The target was 2-oxo-4-hydroxy-4-carboxy-5-ureidoimidazoline decarboxylase from Hoyosella: MRFSSEVTVTRARLDAFNALPYDDAVAELHRCCSSRRWATSVAAARPYSSVNELLNGAQEAFTGLSDADYREGVAGHPRIGDRTATGHSSSEQAHVATAGRELIGELTRKNEQYEARFGFVYLVFAHGRRADELLAILNERLENEQPAEWHNACEELVKITLHRIRQLVSD

The starting design was a 69-residue minibinder: QKDMTFYELMMEYFAAEEKDIKAKYKNGELSKEEAEKKLAKLQSNKEKFKKAYKENGGDSISGFQEFLQ

The predicted pose of the binder on its target:
């Protein structure tokens, strides 16, 4: 059972978000998803009568986005595959192998493979999930055709965005 | 190990790297200055990862390689 003070803090944060100047609201939303059209659409539809109304409005705002808008949203997430890692290149692999280092190495290699194959970041809603589960999902998604995988990435963008909105108004 | 969260995996990575650097100093493979430089960089990367992870709500693993050595 939640304490009354926690419910009061959540409502106050929603009220504060609704009361932000437009440009400030867009900036907050842009940290949730880097699609400018999405951020401006959600900000323009304020005020929201509840957190659920905000989440519904945020989800609805994705239905109006073009493919380019989705790509802008996905591009707001950092990529691995084009970076040169000075400490973990294949020529500088660790001297002591542990299960954790092996899992990080495999995640790195598979993320690089994913980005090379599809041209965008491996985007996955990861909150609270196990590292081996995230690798298993990555291995499965590596086998998808390009259009199916783009659809998956867009769905994950929405999940990540809605989670970030919950944090914006509940924290 | 396979049942740990991604955050826990990264914390174990940083701990293992620290242990390796200290062992190399003790065994003479690294000078004091070399070991101190590597430990400082490692601690800096660890703190940057923790900050980034907290700020994105732990909701993505994208870009994690920038925090590896």

At the site, the binder's first helix lay against target I104 and formed salt bridges with target R101. A binder loop, G57 to G63, hydrogen-bonded to target H127, A126 and P78, and the binder's third helix covered target I80, L107 and T108. All structures and mutation effects were inferred from computed predictions, not measured.

The first variant combined K to E at position 2, D to E at position 20, Q to P at position 65 and E to F at position 66, and its predicted binding was far weaker than the starting design's. It could not be placed reliably on the target. Binder D20 had paired with target R101, and binder Q65 had rested on target I80 and T108, so either mutation may have contributed.

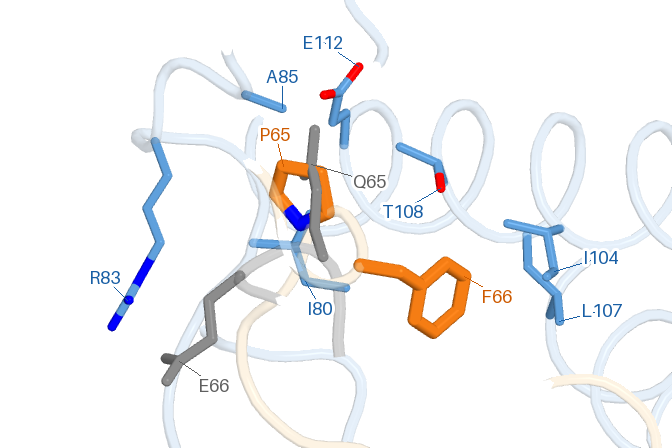
Q to P at position 65 and E to F at position 66 are overlaid on the earlier pose near target I80 and R83, with old side chains gray, new ones orange and target residues blue. Dashes in these pictures mark polar contacts in a single prediction; some don't hold up in repeat predictions, and the text doesn't count them.

Introduced together, G to E at position 63 and E to Q at position 66 were a predicted setback for binding. Binder E63 gained a salt bridge to target R164, but the glycine's backbone hydrogen bond to target P78 disappeared, as did that between binder D59 and target A126. A side chain here may have distorted the loop.

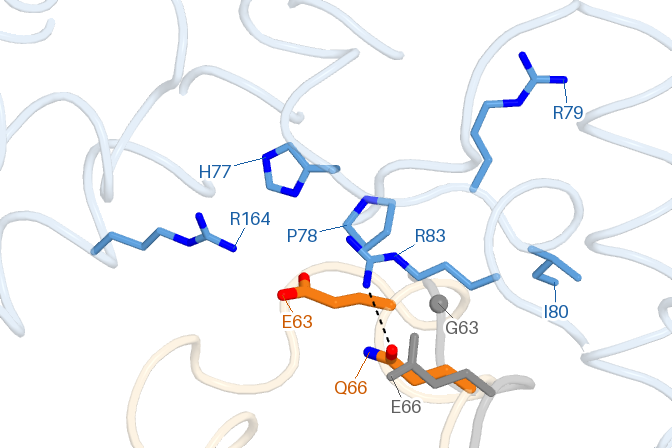
G to E at position 63 and E to Q at position 66 appear with target P78, R83 and R164.

Relative to the running best, E to D at position 12 with S to T at position 62 made an equivalent binder in the prediction. Binder D12 only grazed the target, while T62 lay against target H77 and V121, giving up the serine's hydrogen bond to target P78. The starting design was retained.

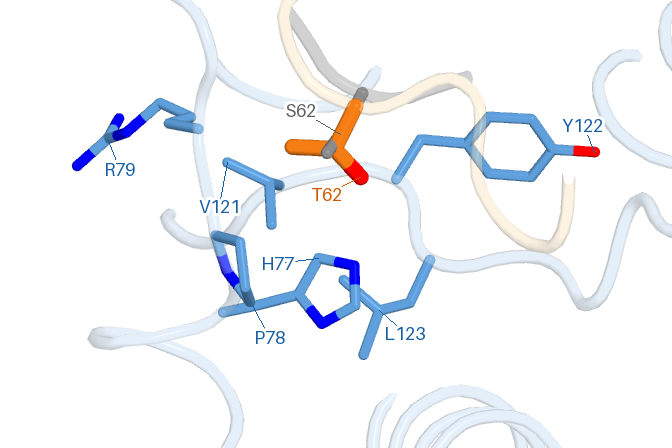
S to T at position 62 appears with target H77, P78 and V121.

With K to S at position 2, L to A at position 9, E to D at position 12 and I to V at position 61, modelled binding was stronger, and this variant became the running best. Binder D12 now hydrogen-bonded to target T98 and the backbone of target G100, and the backbone of binder S2 bonded to target R130. Binder A9 and V61 kept only target I104 and Y122, respectively, of their former partners. Since D12 had made no such bonds alongside L9, the smaller alanine may have let the helix settle closer, though no mutation was isolated.

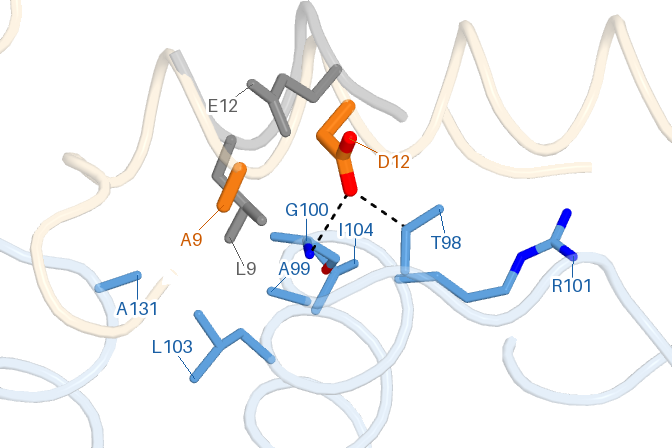
L to A at position 9 and E to D at position 12 appear with target T98, G100 and I104.

Together, D to Q at position 12, D to N at position 20, D to H at position 59 and E to V at position 66 were a large setback for computed binding. Binder Q12 preserved the aspartate's hydrogen bonds, but N20 and H59 lost the salt bridges to target R101 and R164. Removing acids that faced arginines was a plausible cause.

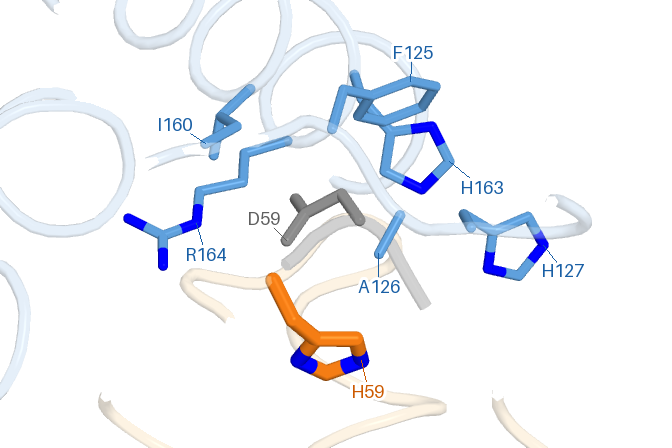
D to H at position 59 appears with target F125, A126 and R164.

Against the running best, M to L at position 10, K to Y at position 24, G to V at position 58 and S to Q at position 62 made a poorer predicted binder. Binder L10 still touched target I104, and binder Y24 and Q62 added hydrogen bonds. However, binder positions 57 and 58 lost their backbone bonds to target H127, perhaps because valine could not adopt the glycine's conformation.

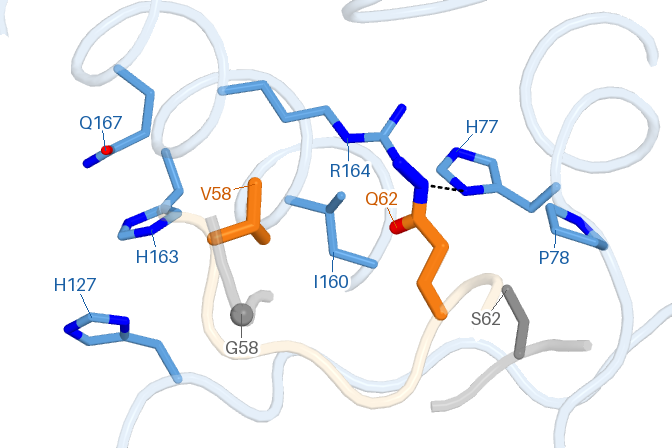
S to Q at position 62 and G to V at position 58 appear with target H77, H127 and R164.

For G to Q at position 57, expected binding was on par with that of the running best, and the mutation was not kept. The backbone bond to target H127 survived, while a new contact with target Q167 brought no evident benefit.

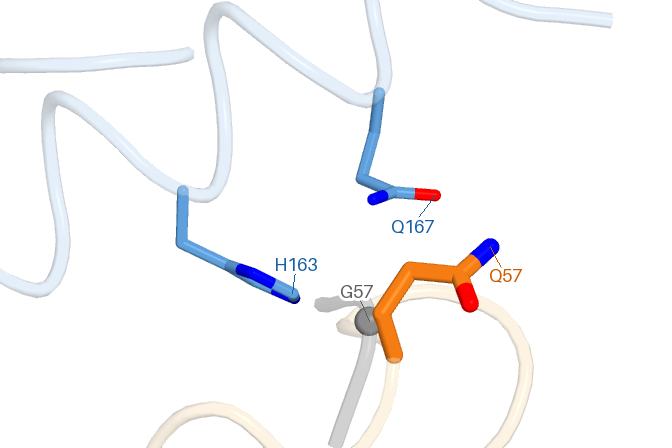
G to Q at position 57 appears with target H163 and Q167.

Introduced alone, E to Q at position 66 was a predicted improvement and was carried forward. The glutamate had only brushed target R83 and the glutamine had no lasting partner, so the contacts did not explain the gain. The result did suggest that binder E63 had caused the earlier pair's setback.

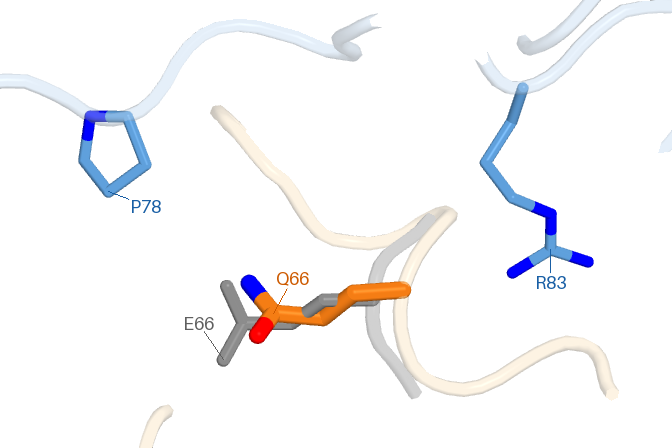
E to Q at position 66 appears with target P78 and R83.

Relative to this running best, D to K at position 59 with Q to W at position 66 made a far poorer binder in the model. Binder D59 had nestled among target F125, I160 and H163 and paired with target R164. The lysine, possibly repelled by that arginine, lay against target H127 instead, while binder W66 met target P78. The binder shifted, and its G58 and G63 lost their backbone bonds to the target.

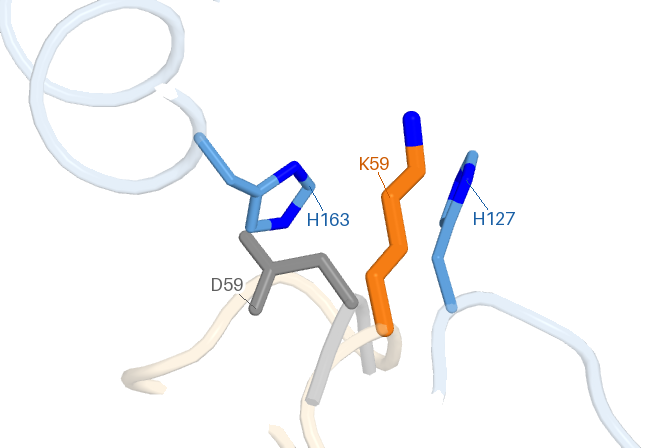
D to K at position 59 appears with target H127 and H163, the old binder overlaid on the new pose.

The next variant carried A to D at position 16, D to E at position 20, Q to P at position 65 and Q to F at position 66, and its computed binding was far weaker. No dependable pose emerged. Binder A16 and D20 had sat against target T98 and H95, where larger side chains might have fitted badly, but the variant also shared E20, P65 and F66 with the first.

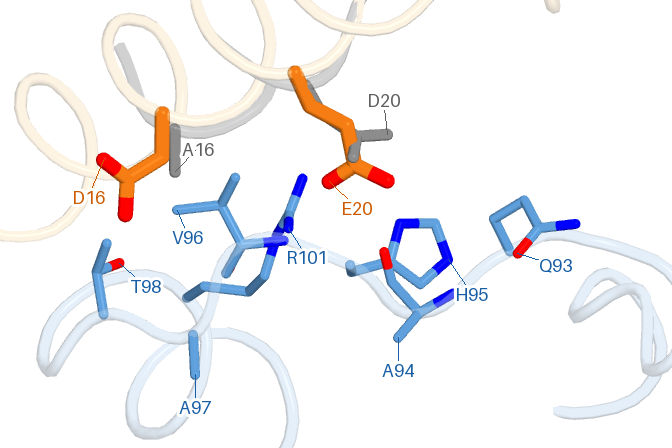
D to E at position 20 and A to D at position 16 are overlaid on the earlier pose near target H95, T98 and R101.

At the binder's C-terminus, Q to H at position 69 was neutral for predicted binding and was not adopted. Neither residue engaged the target consistently.

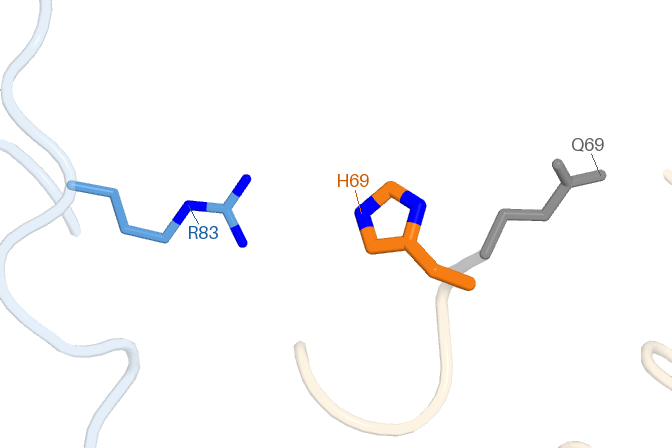
Q to H at position 69 appears with target R83.

Compared with the running best, D to T at position 12 with Q to W at position 69 made a much poorer modelled binder. Binder T12 still touched target G100 but lost the hydrogen bonds to it and to target T98, while binder W69 only skimmed target H88. Those bonds probably mattered, although the tryptophan's effect was not separated.

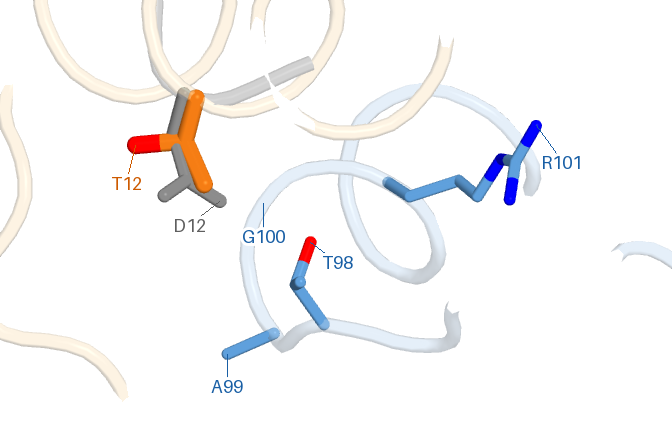
D to T at position 12 appears with target T98 and G100.

With Q to P at position 65 alone, predicted binding was far weaker than that of the running best. The glutamine had leaned on target I80 and R83, whereas the proline hardly reached the target. Binder G63 also lost its bond to target P78, and binder L68 left target I104. Proline lacks an amide hydrogen and restricts the backbone, so it likely disturbed the third helix, here and in both earlier variants containing it.

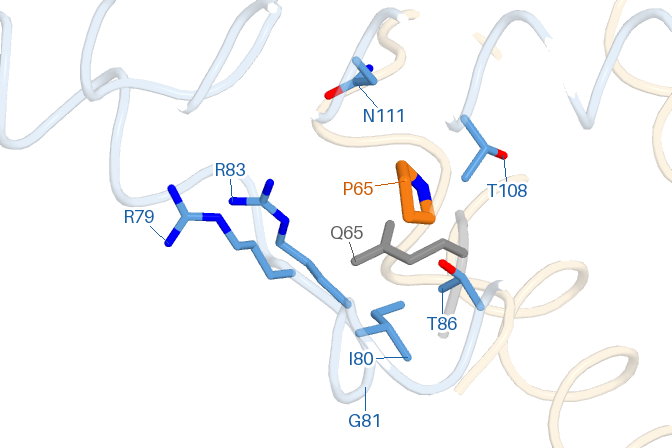
Q to P at position 65 appears with target I80, R83 and T108.

In combination, M to W at position 4, A to Q at position 16, E to H at position 29 and G to L at position 63 were a severe setback for expected binding. The pose was too uncertain to interpret. Binder M4, A16 and G63 had lain against target G100, T98 and P78, respectively, so added bulk at any of them could have crowded the interface.

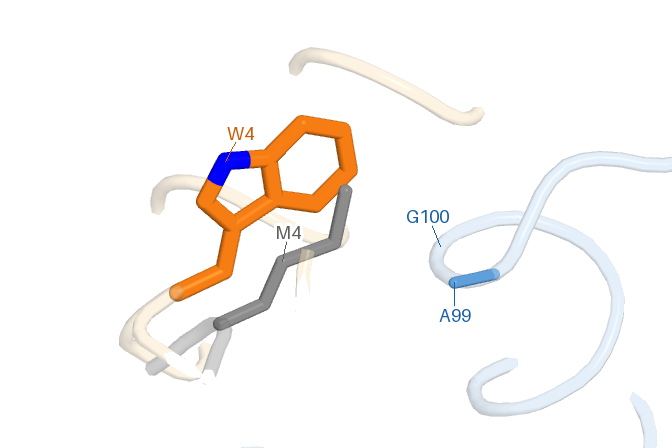
M to W at position 4 appears with target A99 and G100.

Relative to the running best, D to H at position 3 made an equivalent predicted binder and was set aside. Both residues made only glancing contact with target R130, which suggested that the charge mattered little.

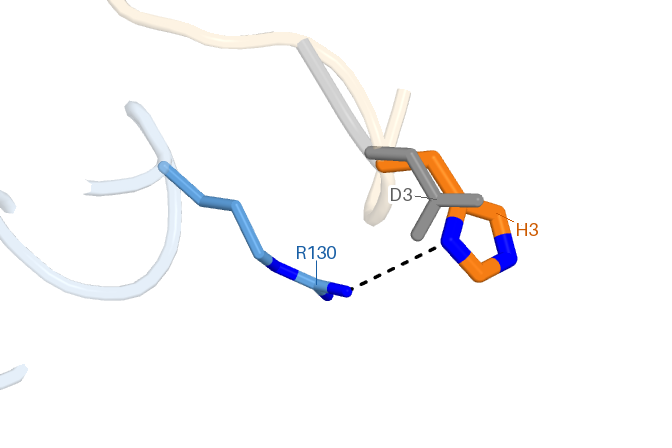
D to H at position 3 appears with target R130.

For K to A at position 24 with N to T at position 56, computed binding was stronger, and both mutations were kept. Binder A24 shed a marginal contact with target Q93, while binder T56 settled against target R164, which the asparagine had scarcely reached. New hydrogen bonds joined binder D12 to the backbone of target R101, and the backbone of binder G57 to target Q167. Better seating may have explained the gain, though neither mutation was tested alone.

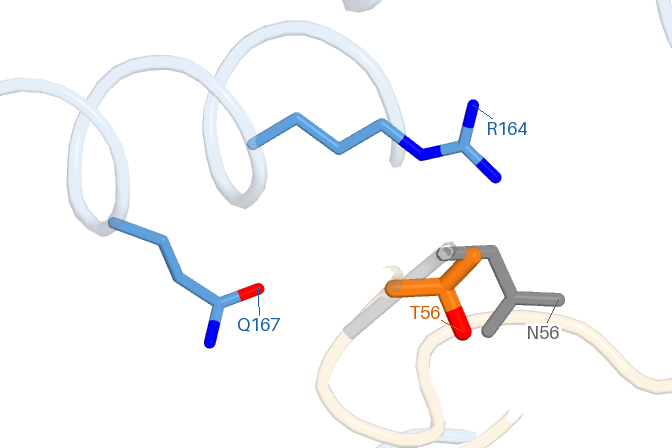
N to T at position 56 appears with target R164 and Q167.

This variant was the best overall and was predicted to bind far better than the starting design: QSDMTFYEAMMDYFAAEEKDIKAAYKNGELSKEEAEKKLAKLQSNKEKFKKAYKETGGDSVSGFQQFLQ

It had acquired S2, A9, D12, A24, T56, V61 and Q66.

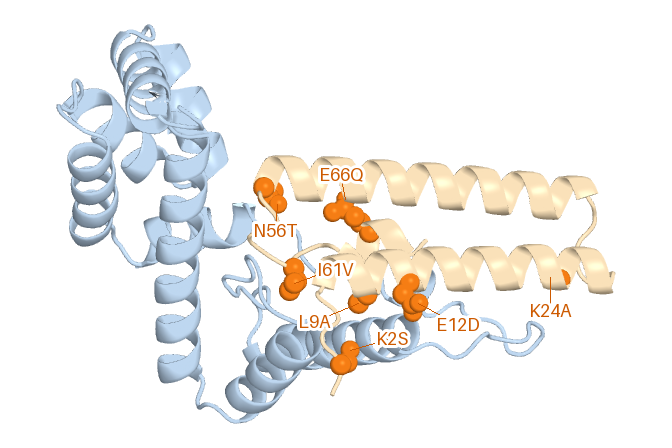
The final complex is shown with the target pale blue, the binder pale orange and mutated side chains as orange spheres.

Overall, the predictions favored acidic binder residues at the polar sites: D12 bonding to target T98 and the nearby backbone, E17 and D20 facing target R101, and D59 facing target R164. They favored hydrophobic cover for target I104 and L107 from binder F6, M10, Y13, F64 and L68, along with a neutral glutamine at binder position 66. Compact side chains at binder positions 9, 24, 56 and 61 were supported only in combination. The preferred loop kept G58 and G63, with their backbone bonds to target H127 and P78. The clearest thing to avoid was proline at binder position 65, and the combined variants also argued against losing the acid at 59, losing the hydrogen bonds at 12, or adding bulk at 58 or 63.